Student: The target is a PqqD family protein from Emticicia, with this sequence: MYAINENRILLTELGDEGILFDLQTNDYVSLNETLFKIMKGIEQGNNIDAIIEQLCNEFQVSEADCRADVNLALTELEAKTYIVKCVS

The starting nanobody, numbered sequentially like the target, is: QVQLVESGGGSVQAGGSLRLSCAASGKTSNILLMGWFRQAPGKEREGVAALLTKDLKTYYADSVKGRFTVSLDNAKNTVYLQMNSLKPEDTALYYCAALALISDEYTPDNVQLYWGQGTQVTVSA

Tutor: All the structures and binding effects we discuss are computed predictions, not laboratory measurements.

Student: The first round is Y59->T in the binder's CDR2, where the tyrosine rests against target E6 and L10. What happens?

Tutor: The edit is predicted to strengthen binding, so this design becomes the parent, the one later edits build on. T59 hydrogen-bonds to the backbone of target E6 and R8 and touches L10 and L23. Its short side chain probably fits close to that backbone, offering a hydroxyl to it and a methyl to the leucines.

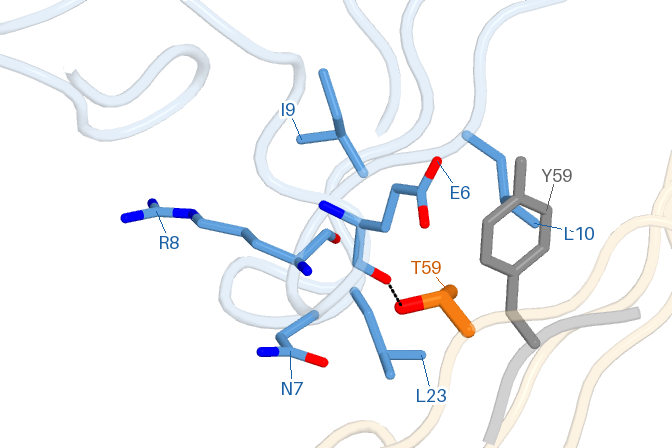
Y59->T beside target E6, R8, L10 and L23, with the old side chain gray, the new one orange and target residues blue. In every panel, a dashed line is a polar contact in that particular model; a bond that most other predictions lack is treated as absent in the text.

Student: What about Y106->R in CDR3? That tyrosine only grazes target L14 and G15.

Tutor: This is a better predicted binder and the new parent. R106 settles against target L14, perhaps through the nonpolar stem of its side chain. Binder K54 loses its salt bridge to target E13, however, so the contacts only partly explain the gain.

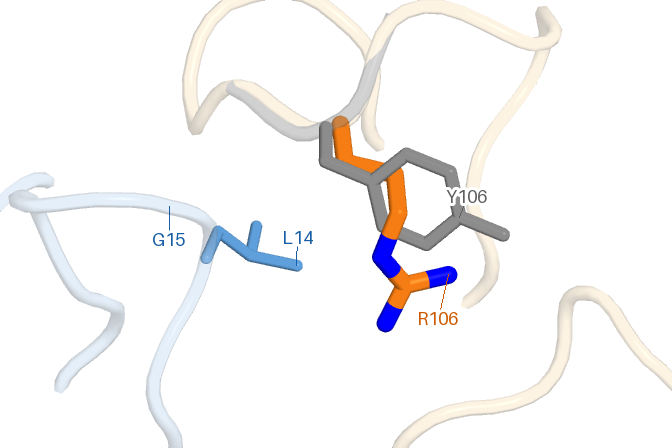
Y106->R near target L14 and G15.

Student: Next is T59->D + P108->V. Binder T59 holds the target backbone, while P108 in CDR3 lies against target L14, E17, I19 and S30.

Tutor: The pair is predicted to bind far worse and is dropped. No reliable binding arrangement emerges, so there are no new contacts to read. A negative charge near target E6 may be unfavorable, but this round cannot separate the two edits.

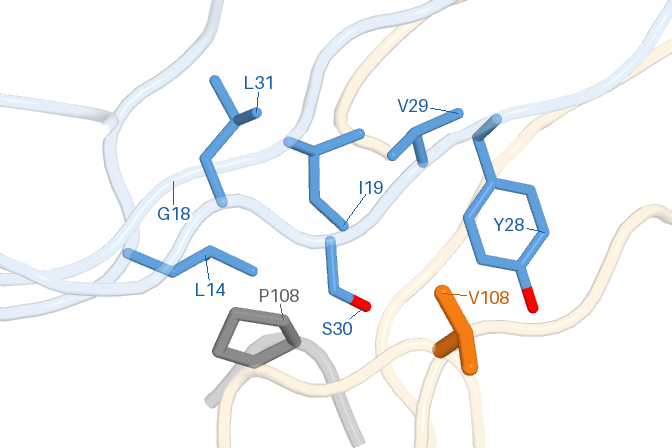
P108->V, overlaid on the parent's pose, near target L14, I19, Y28 and S30.

Student: And P108->F alone, replacing that same proline against target L14, E17, I19 and S30?

Tutor: Predicted binding is about the same, and the parent stays. F108 meets target Y28, V29 and S30, and binder K54 regains its salt bridge, but binder L32 and L101 lose contact with target L14. The gains and losses plausibly cancel.

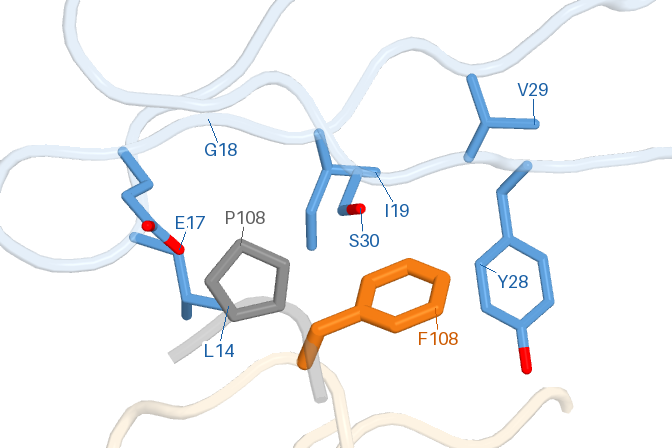
P108->F among target L14, I19, Y28, V29 and S30.

Student: How does A50->S + L52->D fare? In CDR2, A50 touches target F21, and L52 touches target L10 and T12.

Tutor: It is a much poorer predicted binder, so neither edit is kept. S50 still touches target F21, and D52 hydrogen-bonds to target T12, but binder positions 52 and 33 both lose target L10. Burying polar groups against this greasy patch probably costs more than a hydrogen bond repays, though either edit could be responsible.

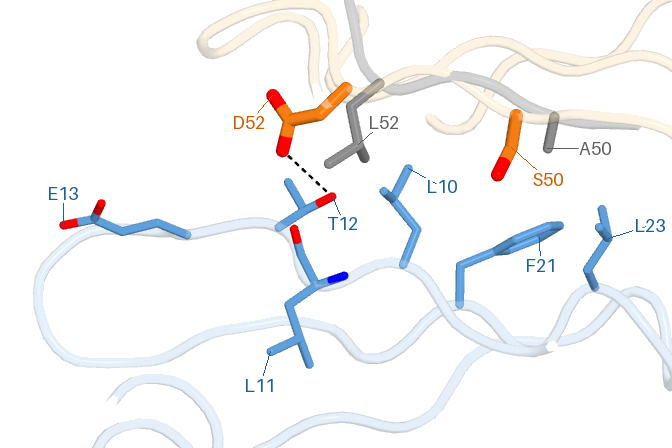
A50->S + L52->D beside target L10, T12 and F21.

Student: In CDR1, L33 sits against target L10 and F21. What does L33->Y do?

Tutor: It is predicted to weaken binding greatly, and leucine stays. Y33 keeps both partners, adds target T12 and hydrogen-bonds to the backbone of target L10 and I19, while binder L52 loses target T12. These mostly richer contacts don't explain the result. The larger ring may crowd the interface or bury its hydroxyl at a cost.

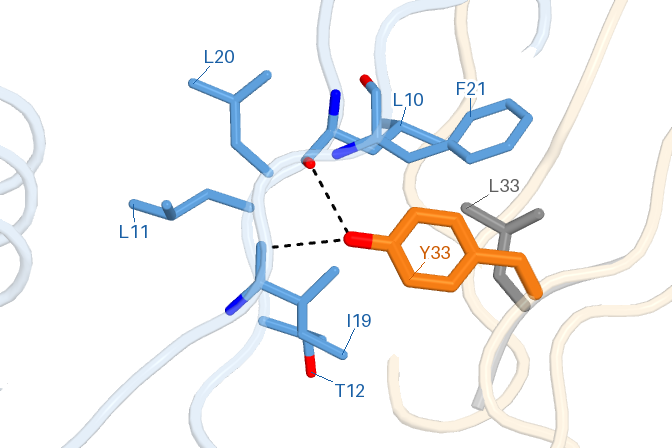
L33->Y beside target L10, T12, I19 and F21.

Student: Then comes I102->T, at a CDR3 position with no consistent target contact.

Tutor: Predicted binding is essentially unchanged, and the edit is not kept. Threonine finds no lasting partner either, which likely explains why the swap matters so little.

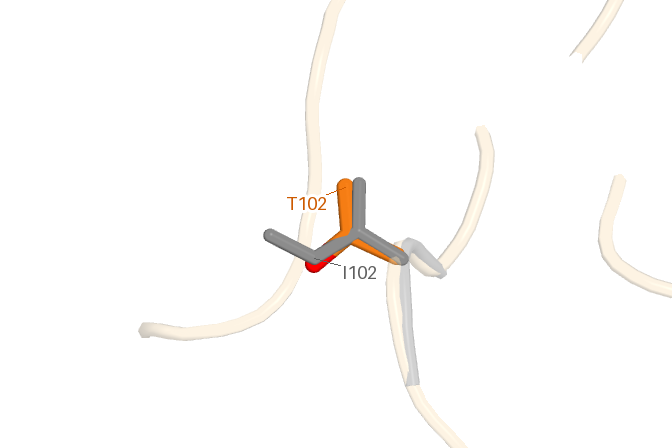
I102->T, with no target residue close enough to draw.

Student: What about A50->V, enlarging the alanine that meets target F21?

Tutor: That design is predicted to bind far worse, so alanine remains. V50 reaches target L10 and L23 as well as F21, but its neighbors give way. Binder L33 loses target L10, binder F37 loses target L23, and binder T59 loses its hydrogen bond to target R8. The branched side chain seems to wedge into a space that is already full.

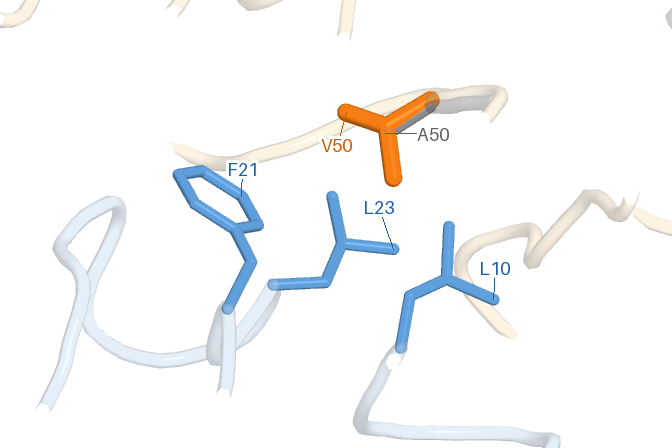
A50->V facing target L10, F21 and L23.

Student: Now L52->Y + T59->Y. The leucine touches target L10 and T12, and the threonine bonds to the backbone of target E6 and R8.

Tutor: Together they are predicted to weaken binding sharply, and both are discarded. Y52 keeps only target T12, while Y59 rests on target E6 and L10 without the backbone bonds. Undoing the first round's gain probably contributes, but the share due to Y52 is unknown.

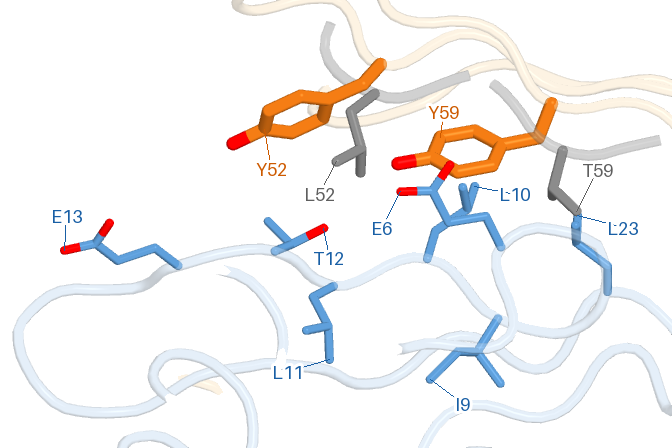
L52->Y + T59->Y near target E6, L10, T12 and L23.

Student: What comes of L51->M + L113->W? L51 in CDR2 just brushes target L10, and L113 in CDR3 makes only light contact with target F21 and N26.

Tutor: The result is predicted to bind better, and both edits pass into the new parent. W113 lies against target F21 and Y28 and hydrogen-bonds to D27, while binder L99 and V111 gain contact with target I19. M51 remains marginal. Tryptophan, with its broad ring and NH donor, looks the likelier cause, although neither edit appears alone.

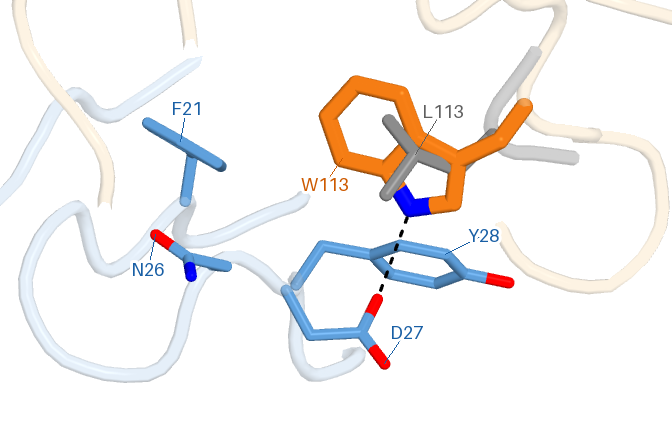
L113->W beside target F21, N26, D27 and Y28.

Student: Next is P108->Y + W113->F. The proline meets target L14, E17, I19 and S30, and the tryptophan meets target F21, D27 and Y28.

Tutor: Predicted binding holds roughly level, so the parent stands. Y108 contacts target I19, Y28, V29 and S30 and bonds to the Y28 backbone. F113 keeps both aromatic partners but lacks the bond to target D27. Either that bond is dispensable or the new contacts make up for it.

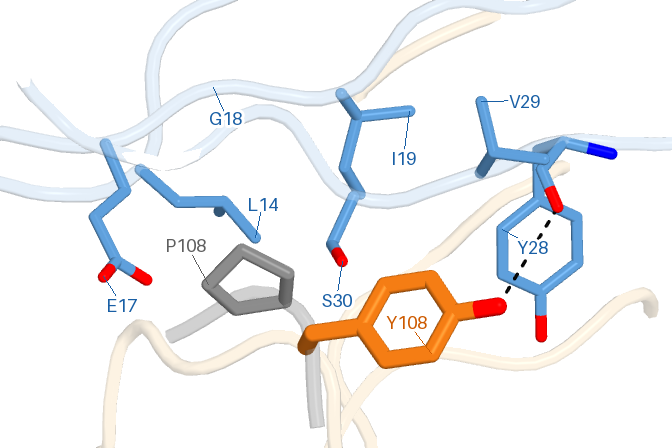
P108->Y near target I19, Y28, V29 and S30.

Student: And T59->Q? The threonine still bonds to the backbone of target E6 and R8 and touches L10 and L23.

Tutor: Glutamine makes a poorer predicted binder and is not kept. Q59 bonds to the backbone of target E6 and I9 and touches N7, R8, L10 and L23, while binder K65 no longer nestles against target N7. The longer, more flexible side chain may cost more to hold in place.

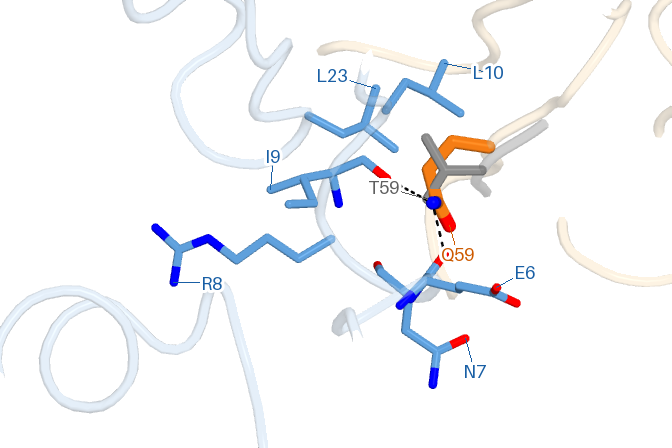
T59->Q among target E6, N7, R8, I9, L10 and L23.

Student: How about T58->Q + L99->F? T58 in CDR2 skims target E6 and L10, and L99 in CDR3 presses on target I19 and Y28.

Tutor: This pair is predicted to bind much worse, leaving the parent in place. Both new residues keep the old partners, but binder W113 loses its bond to target D27. The rigid phenyl ring may disturb the fit around target Y28, though the contacts hardly account for so large a drop, and Q58 could contribute.

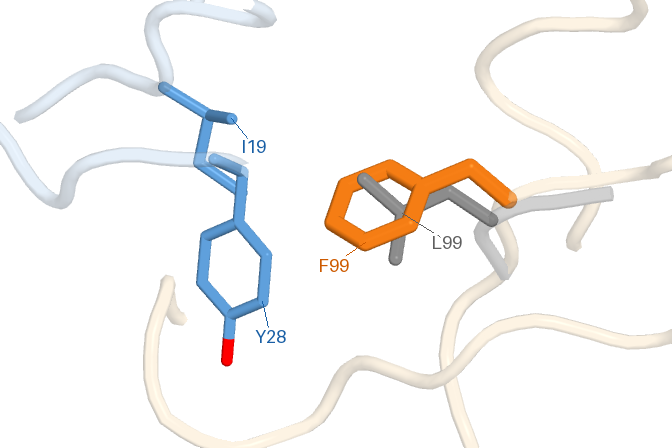
L99->F beside target I19 and Y28.

Student: P108->F returns, now on the parent carrying W113. The proline's partners are still target L14, E17, I19 and S30.

Tutor: Again there is little difference in predicted binding, and proline stays. F108 shifts to target Y28, V29 and S30, while binder L32 loses target L14 and binder L99 loses target I19. It looks like another even trade.

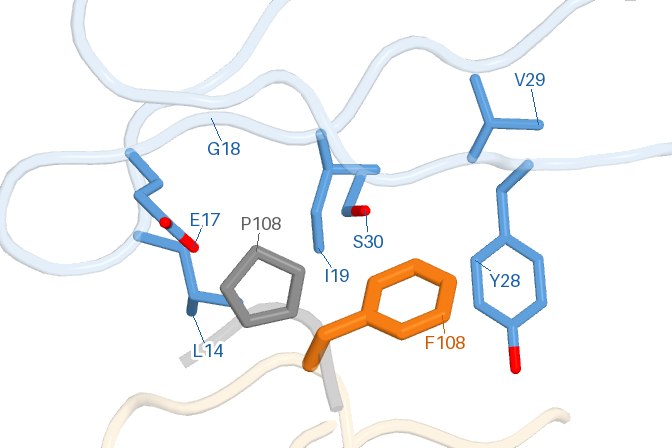
P108->F near target L14, I19, Y28, V29 and S30.

Student: What does D109->Q do? That CDR3 aspartate has no regular partner on the target.

Tutor: It leaves predicted binding about where it was and is not carried forward. Q109 only grazes target E17, so the position is probably too peripheral for the lost charge to matter.

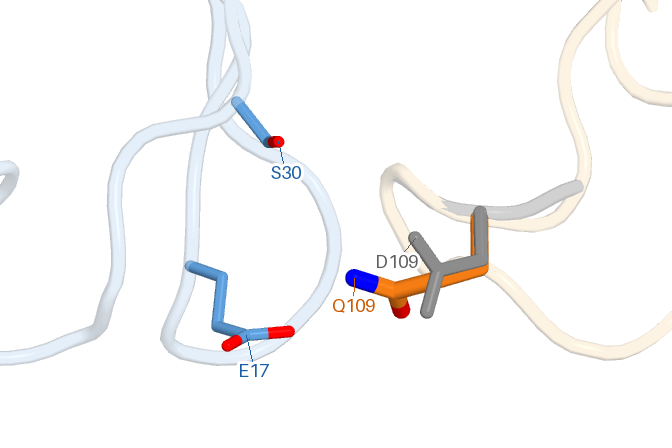
D109->Q near target E17 and S30.

Student: And T59->E, replacing the threonine that bonds to target E6 and R8 beside L10 and L23?

Tutor: Glutamate is predicted to weaken binding severely, so threonine stays. The complex is too uncertain to assign contacts. Similarly sized glutamine does less harm, which suggests that the charge adds a penalty, perhaps through repulsion from target E6 or burial beside the leucines.

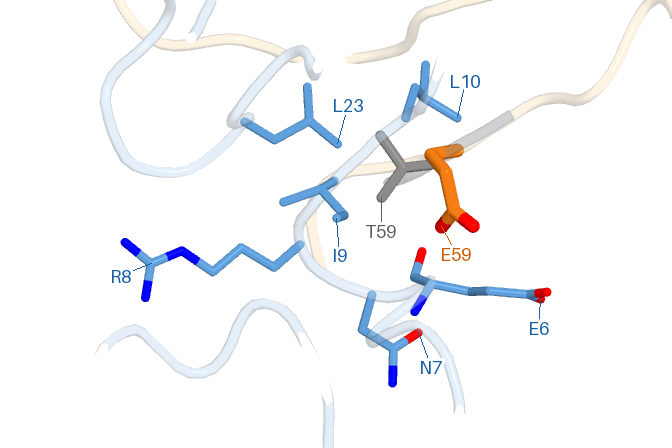
T59->E with target E6, R8, L10 and L23.

Student: What about I102->T on the current parent, where the isoleucine still has no stable target contact?

Tutor: Predicted binding is much the same, and the parent is retained. T102 also stays clear of the target. Binder L99 and V111 lose contact with target I19, apparently at little cost.

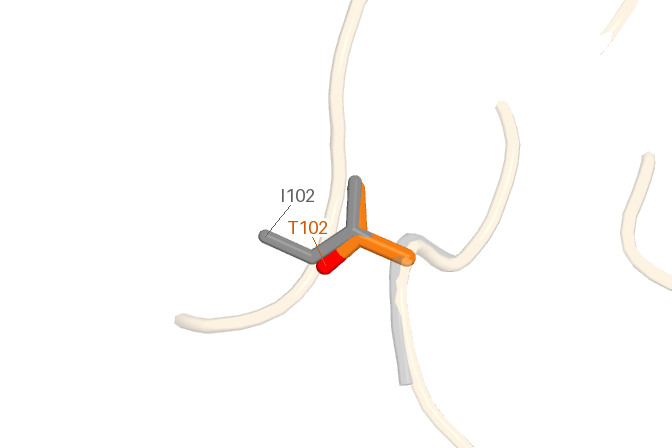
I102->T, with no target residue within drawing range.

Student: Which design comes out best overall?

Tutor: The one carrying Y59->T + Y106->R + L51->M + L113->W. It is predicted to bind far better than the starting nanobody, with a confidently modelled interface. Its sequence is: QVQLVESGGGSVQAGGSLRLSCAASGKTSNILLMGWFRQAPGKEREGVAAMLTKDLKTTYADSVKGRFTVSLDNAKNTVYLQMNSLKPEDTALYYCAALALISDERTPDNVQWYWGQGTQVTVSA

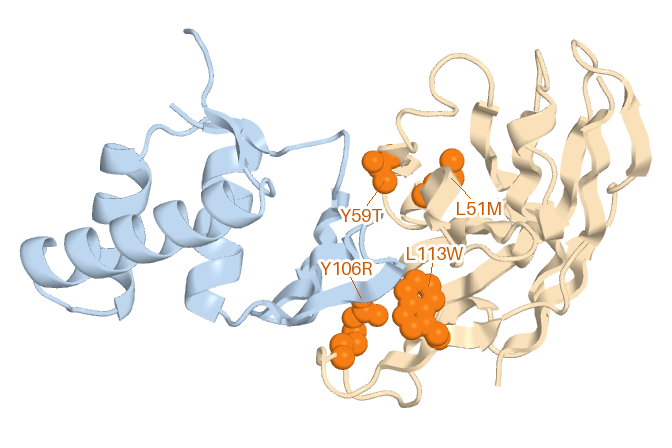
The whole final complex, with the target pale blue, the binder pale orange and side chains that differ from the start as orange spheres.

Student: So what does this target want from a binder?

Tutor: The predictions favor closely fitted nonpolar side chains across the target's strands. Binder L33, F37 and a small A50 cover target F21, and binder L52 covers target L10 and T12. Binder L99 and V111 meet target I19 and Y28, while binder L32, L101, P108 and R106 surround target L14, with arginine preferred to tyrosine at 106.

Binder position 59 does best with threonine, small, uncharged and able to bond to the target backbone. An aromatic ring at binder 113 appears to suit target F21 and Y28. Binder K54 and K57 add salt bridges to target E13 and E43, and the backbone of binder R45 and G47 bonds to target N26. The binder tolerates threonine at 102, glutamine at 109 and an aromatic ring at 108, without gain.

The predictions disfavor acidic or longer side chains at binder 59 and extra bulk at 33 and 50. Less certainly, since the edits come in pairs, they also disfavor aspartate or tyrosine at 52 and phenylalanine at 99. In the center of this interface, they favor preserving the neighbors' fit over adding contacts.